Researcher: The target is a DNA (cytosine-5-)-methyltransferase from Pseudomonadota, possibly a single domain of it: MKNKIQNQLDNIVTLNNEKFTFIDLFAGIGGFRIAMENVGGRCVFSSEWDDKARQTYQVNFNDIPYGDITLKETKAAIPSKFDVLTAGFPCQPFSIAGVSKKKSLGRETGFLDKAQGTLFFDVAEIIGKHRPKIFLLENVKNLVSHDKGNTFKVIKGTLEELDYQIFYHVMNEKYYVHQNRERIFIVGFDIQY

The starting nanobody, numbered sequentially along its chain, is: QVQLVESGGGLVQAGGSLRLSCAASGFISRRSMMYWYRQAPGKEREWVAAIFGSGGFTRYADSVKGRFTISRDNAKNTVYLQMNSLKPEDTAVYYCNVEDFRRGGGYDDYWGQGTQVTVSA

Predicted structure:
Amino acid sequence: MKNKIQNQLDNIVTLNNEKFTFIDLFAGIGGFRIAMENVGGRCVFSSEWDDKARQTYQVNFNDIPYGDITLKETKAAIPSKFDVLTAGFPCQPFSIAGVSKKKSLGRETGFLDKAQGTLFFDVAEIIGKHRPKIFLLENVKNLVSHDKGNTFKVIKGTLEELDYQIFYHVMNEKYYVHQNRERIFIVGFDIQY
Amino acid sequence: QVQLVESGGGLVQAGGSLRLSCAASGFISRRSMMYWYRQAPGKEREWVAAIFGSGGFTRYADSVKGRFTISRDNAKNTVYLQMNSLKPEDTAVYYCNVEDFRRGGGYDDYWGQGTQVTVSA
Repeated sequence: MKNKIQNQLDNIVTLNNEKFTFIDLFAGIGGFRIAMENVGGRCVFSSEWDDKARQTYQVNFNDIPYGDITLKETKAAIPSKFDVLTAGFPCQPFSIAGVSKKKSLGRETGFLDKAQGTLFFDVAEIIGKHRPKIFLLENVKNLVSHDKGNTFKVIKGTLEELDYQIFYHVMNEKYYVHQNRERIFIVGFDIQY
Repeated sequence: QVQLVESGGGLVQAGGSLRLSCAASGFISRRSMMYWYRQAPGKEREWVAAIFGSGGFTRYADSVKGRFTISRDNAKNTVYLQMNSLKPEDTAVYYCNVEDFRRGGGYDDYWGQGTQVTVSA
């Protein structure tokens, strides 16, 4: 059984006959890299700032990720051209538990905008400057409902203003990694292609 | 050719407010990042705030969060920086910067000449 996201991944597999390059932002231990390399992708840049994740990534791939993607020098190391961007941008500012804790501490929704927008802004800037043919973004399922849906509306609207066609689905990762994790995947296609 | 002109700077006492404006003289696409930077005497230029597209997405440096607000008026082709609760350490030349993304990749990079903000103790 295939859904919209699986159909878009099948399009990436079709690109495998033509070889493709990708970058791996907020790489963690390299889950997207494994998936992309299994379908013929070549990783040309990765970033992750968590020291434990970077150490695991180095062991798994013999490749040290660049650090903090918000830094000018880190962004300058991104190759000018590549086919696919993957990013699992951090989920903690979007989690329901995070929102409840901030409200219990008396924080307003303005602090929520600050937490929400910090790292997605960097992803949007990279997409705008480099214009990958395809991007694949991953976050927690609750992103869709966060802030009465306004967070996702801003994310989707931003990506559409960059002239990408956007598809998204909530998927349980247990079908791929045998763990019960619900995630949203956002896929974008440059409308010029 | 786009030119950026900042205005609204001046001298203000600590705790006061100023509103900076940056007017663009040409077309800026909706695919643009607009920024404010500042440079204090003898220091490196530092980023202050950013706004994307039609204005729904903003970002701030930690040093100004909760005090400064960036906004964009697309009809006037102008970006603003509302600066409240100003501190002496906010004293700097403030620069407007636009990265206007091209459809085929890459971007055009525009800078204004800057406007002085001085915050007295």

Modeller: All the structures and binding changes here are computed predictions, not measurements.

Researcher: The first candidate combines Tyr35Trp in the binder's CDR1 with Phe57Tyr in CDR2. How does it fare?

Modeller: Predicted affinity is higher, so it becomes the template for further mutations. Tyr35 only grazes the target's Phe121 and Glu125, whereas the larger Trp35 packs against Phe121. Tyr57 keeps the old ring's contacts with target Phe120, Phe121 and Val154, and adds a hydrogen bond to the Phe121 backbone. Both plausibly suit this hydrophobic patch, but since they arrive together, neither can take the credit alone.

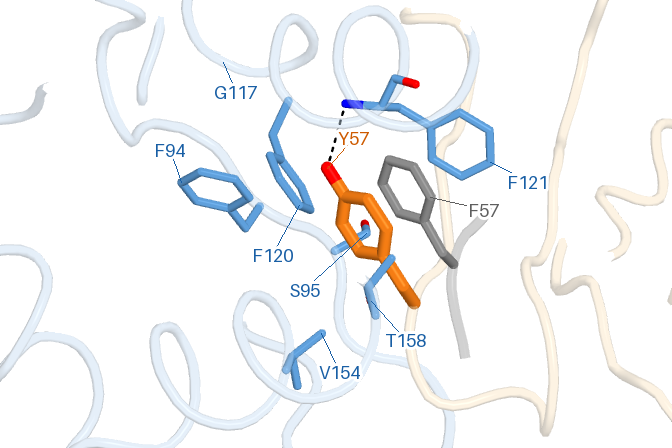
Phe57Tyr beside Phe120, Phe121 and Val154, with the old side chain gray, the new one orange and target residues blue. In every panel, a dashed line is a polar contact in that particular model; the discussion ignores those that don't recur across predictions.

Researcher: What about Arg31Ser, in CDR1?

Modeller: It lowers predicted affinity. Arg31 rests on the target's Leu162 and forms a salt bridge with Asp163 in the adjoining loop. Serine keeps the leucine contact but has no charge to offer the aspartate, which probably explains the drop. Elsewhere, the binder's Tyr57 gains a hydrogen bond to the target's Gly117 backbone, while its Phe52 loses contact with Glu161.

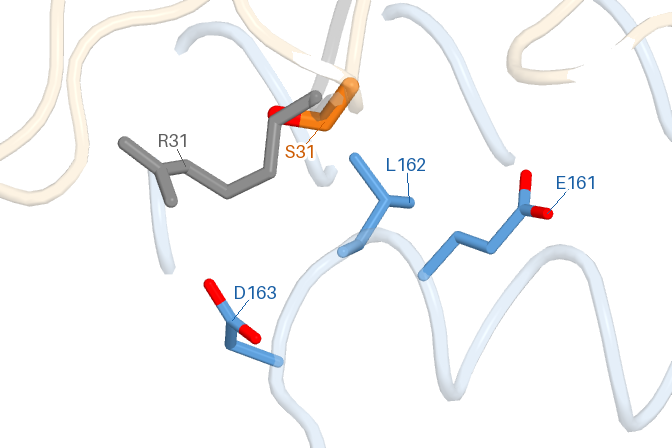
Arg31Ser with target residues Glu161, Leu162 and Asp163.

Researcher: And Gly53Asp, in CDR2?

Modeller: Predicted affinity is lower than the template's. Gly53 hardly reaches the target's Glu161. Aspartate does pack against it, but brings one negative charge close to another, and the repulsion likely outweighs the added contact.

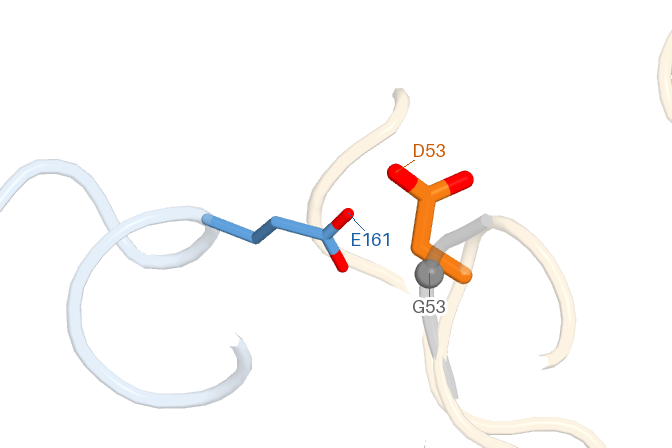
Gly53Asp next to the target's Glu161.

Researcher: What does Gly105Gln do in CDR3?

Modeller: That candidate has lower predicted affinity. The glycine just brushes target Lys129 and Arg131, while glutamine lies against Lys81 and hydrogen-bonds to the His130 backbone. These contacts don't explain the decline. The loop may need glycine's backbone freedom, though that is conjecture.

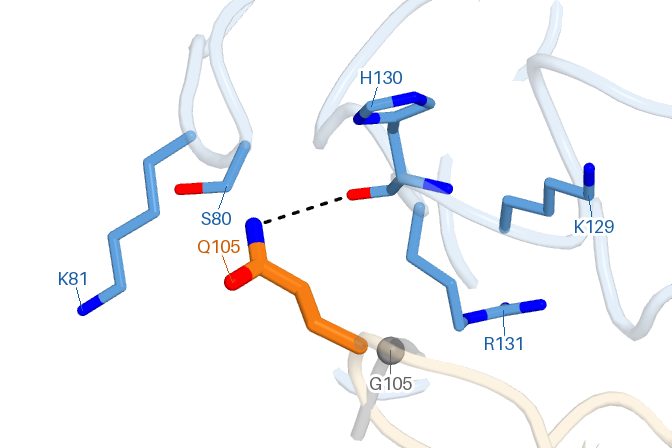
Gly105Gln among target residues Lys81, Lys129, His130 and Arg131.

Researcher: Back in CDR2, how does Tyr57His compare?

Modeller: Predicted affinity comes out lower. Histidine still touches the target's Phe120 and Val154, and it packs against and hydrogen-bonds to Thr158. However, it gives up tyrosine's packing and hydrogen bond with Phe121. The binder also shifts, and its Met33 leaves target Ala124. A smaller, more polar ring seems a poorer match here than phenylalanine or tyrosine, both of which reach Phe121.

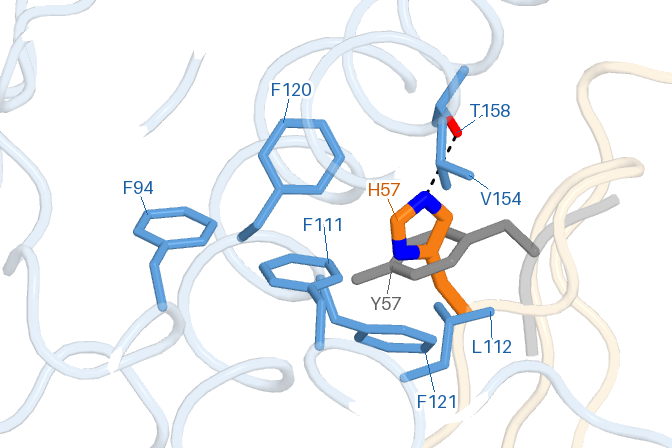
Tyr57His with the target's Phe120, Phe121, Val154 and Thr158.

Researcher: Suppose the mutation is Tyr107Gly, in CDR3.

Modeller: Then predicted affinity is far lower. Tyr107 lies against Lys129 on a target helix, and glycine makes no lasting contact with the target. An aromatic ring can cover the hydrocarbon stem of a lysine, so that packing probably matters a good deal. An extra glycine may also loosen the loop.

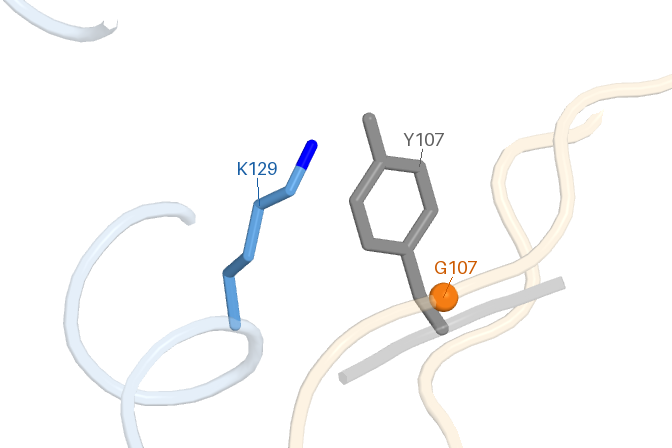
Tyr107Gly beside the target's Lys129.

Researcher: What happens with Gly56Ile, in CDR2?

Modeller: Predicted affinity rises, and this candidate becomes the template, carrying Trp35 and Tyr57 with it. Gly56 only skims the target's Val154. Isoleucine settles against Val154, Gly157 and Glu161, which lie on successive turns of a helix. With no side chain, the target's Gly157 presumably leaves a hollow that a branched hydrophobic group can fill.

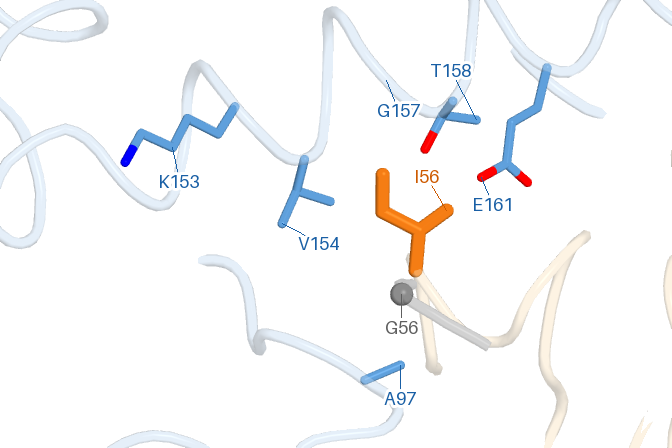
Gly56Ile along target residues Val154, Gly157 and Glu161.

Researcher: How about Ala50Arg, at the start of CDR2?

Modeller: It gives much lower predicted affinity. Ala50 sits against the target's Phe121, and with arginine there is no reliable placement of the binder, so I can't describe new contacts. A long, charged side chain probably crowds a spot where a methyl group fits.

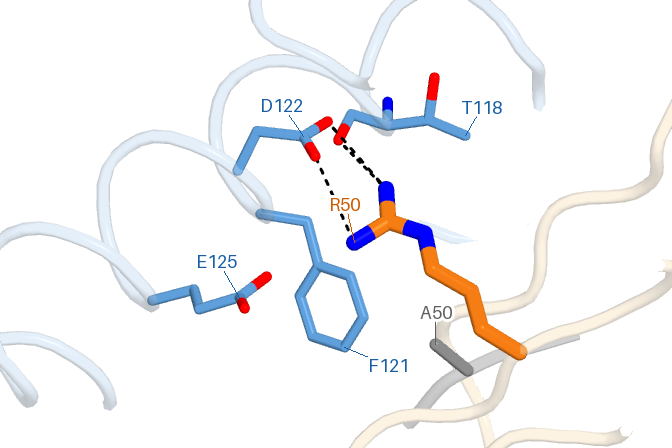
Ala50Arg near the target's Phe121, Asp122 and Glu125.

Researcher: And Trp35Val, in CDR1?

Modeller: Predicted affinity falls steeply. Trp35 packs against target Phe121, whereas the valine candidate has no dependable binding orientation. Valine is hydrophobic too, but likely too short to span the gap. That fits a preference for size: tyrosine just reaches Phe121, and tryptophan reaches it fully.

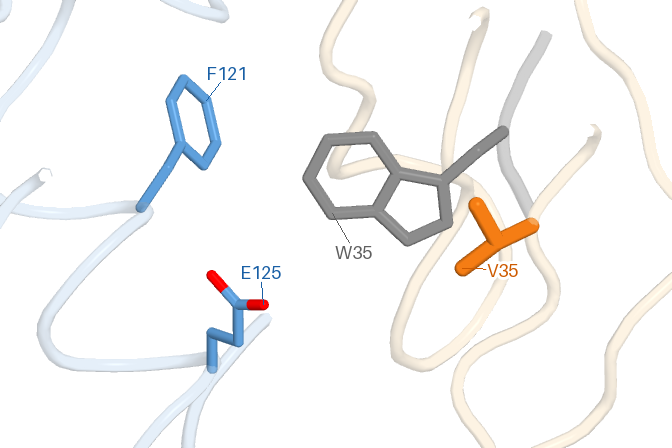
Trp35Val with target residues Phe121 and Glu125.

Researcher: What is the effect of Glu99Ile, in CDR3?

Modeller: Lower predicted affinity. Glu99 sits near the like charge of the target's Glu125, but also forms a salt bridge with Lys129. Isoleucine removes both interactions and simply packs on the lysine. The binder's Arg59 also trades its salt bridge with target Asp122 for packing and a hydrogen bond at Gly117. The lost charge pairs appear to be worth more than the relief from repulsion.

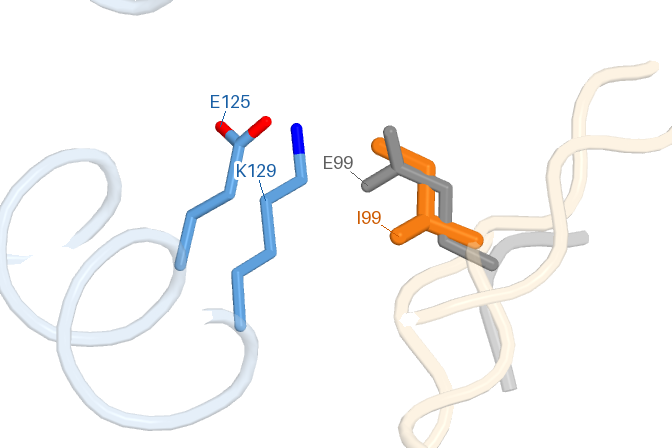
Glu99Ile with the target's Glu125 and Lys129.

Researcher: How does Ser54Lys do, in CDR2?

Modeller: Its predicted affinity is far below the template's. Ser54 hydrogen-bonds to the target's Glu161 through both backbone and side chain. Lysine, despite its complementary charge, scarcely meets that glutamate. Nearby, the binder's Phe52 comes off Glu161 and its Ile56 comes off Gly157. I infer that the site needs short, precisely placed hydrogen bonds, which a long side chain disrupts.

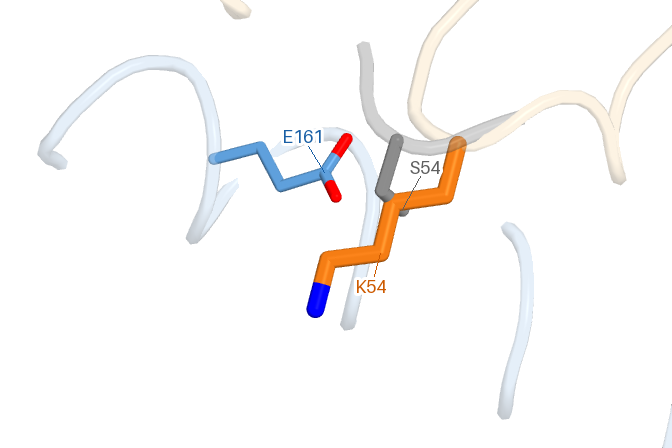
Ser54Lys beside the target's Glu161.

Researcher: What about Arg103Tyr, in CDR3?

Modeller: Predicted affinity is essentially unchanged, and the template keeps its arginine. Arg103 uses its backbone to hydrogen-bond with the target's loop residues Arg131 and Gln192. Tyrosine retains the Gln192 bond and adds packing there, but loses the Arg131 bond, while the binder's Arg30 loses its salt bridge with Asp163. Gains and losses may cancel, and contacts made through the backbone may leave some freedom in the side chain.

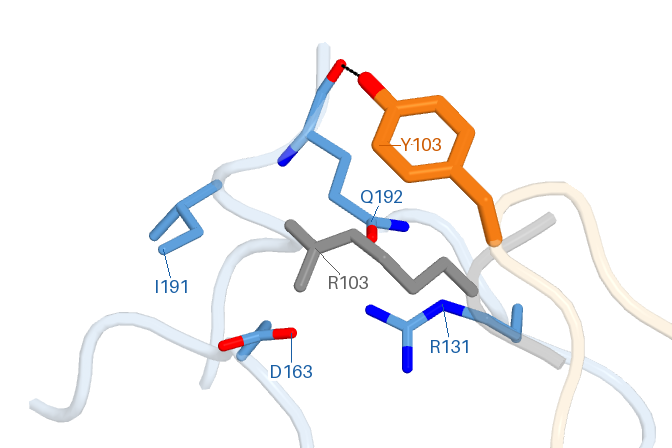
Arg103Tyr among target residues Arg131, Asp163 and Gln192.

Researcher: What if Ala50Arg is paired with Arg59Met, both in CDR2?

Modeller: The pair has much lower predicted affinity. Arg50 touches target Phe121, as alanine does, and hydrogen-bonds to the Thr118 backbone. Met59 also stays on Phe121 but loses the salt bridge with Asp122. The binder moves, breaking Trp35's packing on Phe121, Tyr57's hydrogen bond to it and Ile56's contact with Gly157. Ala50Arg is very costly alone, so crowding is a likely cause, and methionine's share can't be separated out.

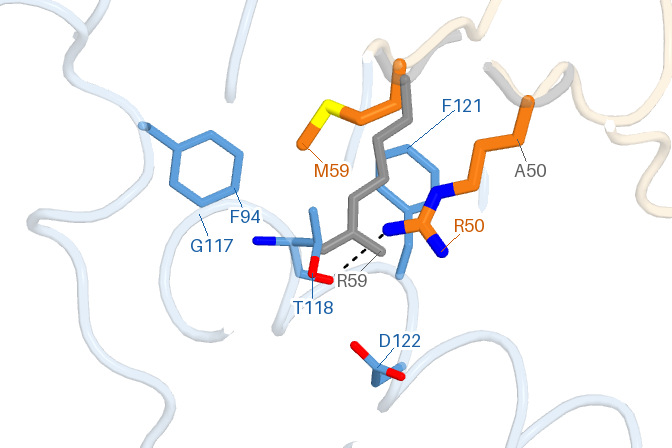
Arg59Met and Ala50Arg near target Thr118, Phe121 and Asp122, with the old binder laid onto the new pose.

Researcher: And Ala50Arg together with Tyr107Thr in CDR3?

Modeller: Predicted affinity is again far lower. In the template, Ala50 meets the target's Phe121 and Tyr107 meets Lys129, but this candidate yields no trustworthy arrangement of the complex. Threonine lacks the ring that covers the lysine, yet Ala50Arg alone produces the same kind of result, so threonine's own effect is unknown.

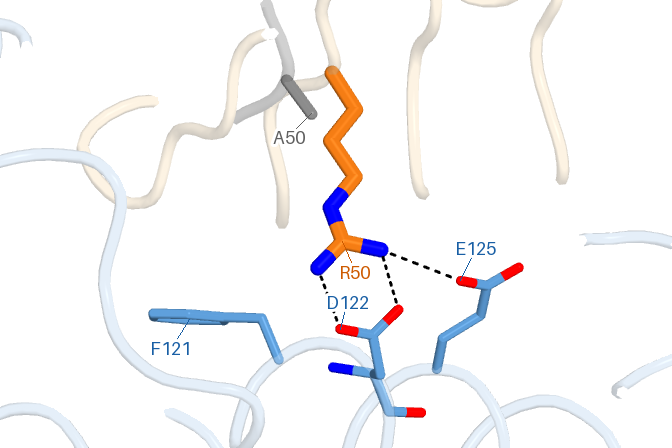
Ala50Arg with the target's Phe121, Asp122 and Glu125.

Researcher: How does Tyr107Gly fare now that the template includes Ile56?

Modeller: Predicted affinity drops sharply, as before. The packing on target Lys129 disappears, and glycine forms no stable contact in its place. The binder's Glu99 now packs against Glu125, with no evident rescue. The same outcome on both templates suggests that added packing in CDR2 cannot replace this tyrosine.

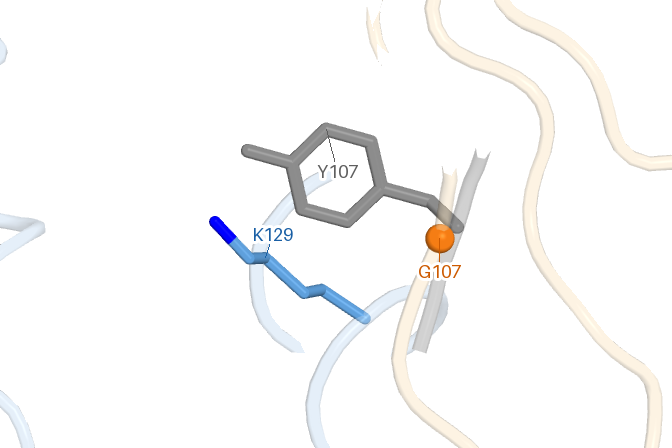
Tyr107Gly next to the target's Lys129.

Researcher: Which design is best overall?

Modeller: The one carrying Tyr35Trp, Gly56Ile and Phe57Tyr. Its predicted affinity is far higher than the starting nanobody's, although confidence in the modelled interface is only moderate. Its sequence is: QVQLVESGGGLVQAGGSLRLSCAASGFISRRSMMWWYRQAPGKEREWVAAIFGSGIYTRYADSVKGRFTISRDNAKNTVYLQMNSLKPEDTAVYYCNVEDFRRGGGYDDYWGQGTQVTVSA

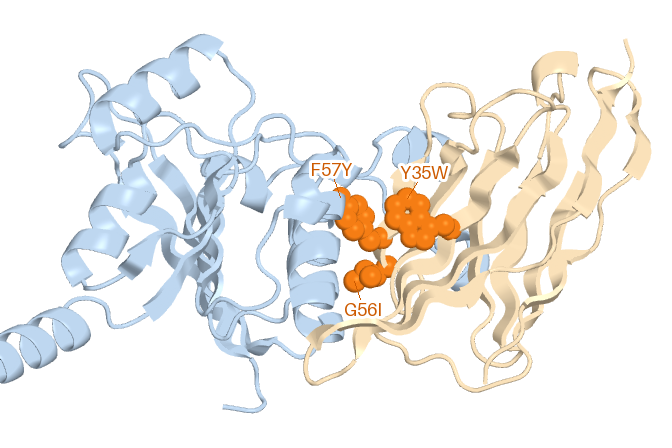
The whole final complex, with the target pale blue, the binder pale orange and the side chains that differ from the start as orange spheres.

Researcher: So what does this target want from a binder?

Modeller: The predictions favor a close hydrophobic fit around the target's Phe121. On the binder, that means a large aromatic at 35, a small residue at 50 and a ring at 57 that reaches Phe121, ideally with a hydrogen bond to its backbone. Met33 and Arg59 complete that patch, though neither is changed in isolation.

Along the target helix from Val154 to Leu162, they favor a branched hydrophobic side chain at binder position 56, beside Phe52, and a short hydrogen-bonding one at 54 for Glu161. The target's Lys129 is best met by an aromatic at 107 and an acid at 99, with the binder's Phe101 and Gly106 also in contact. Positive charges at binder positions 31 and 59 pair with target Asp163 and Asp122, while 103 accepts either arginine or tyrosine.

The predictions argue against long, charged side chains at 50 or 54, an acid at 53 facing Glu161, and shrinking the aromatics at 35, 57 or 107. Replacing a glycine needs care, too: isoleucine at 56 is favored, but glutamine at 105 is not, despite its extra contacts.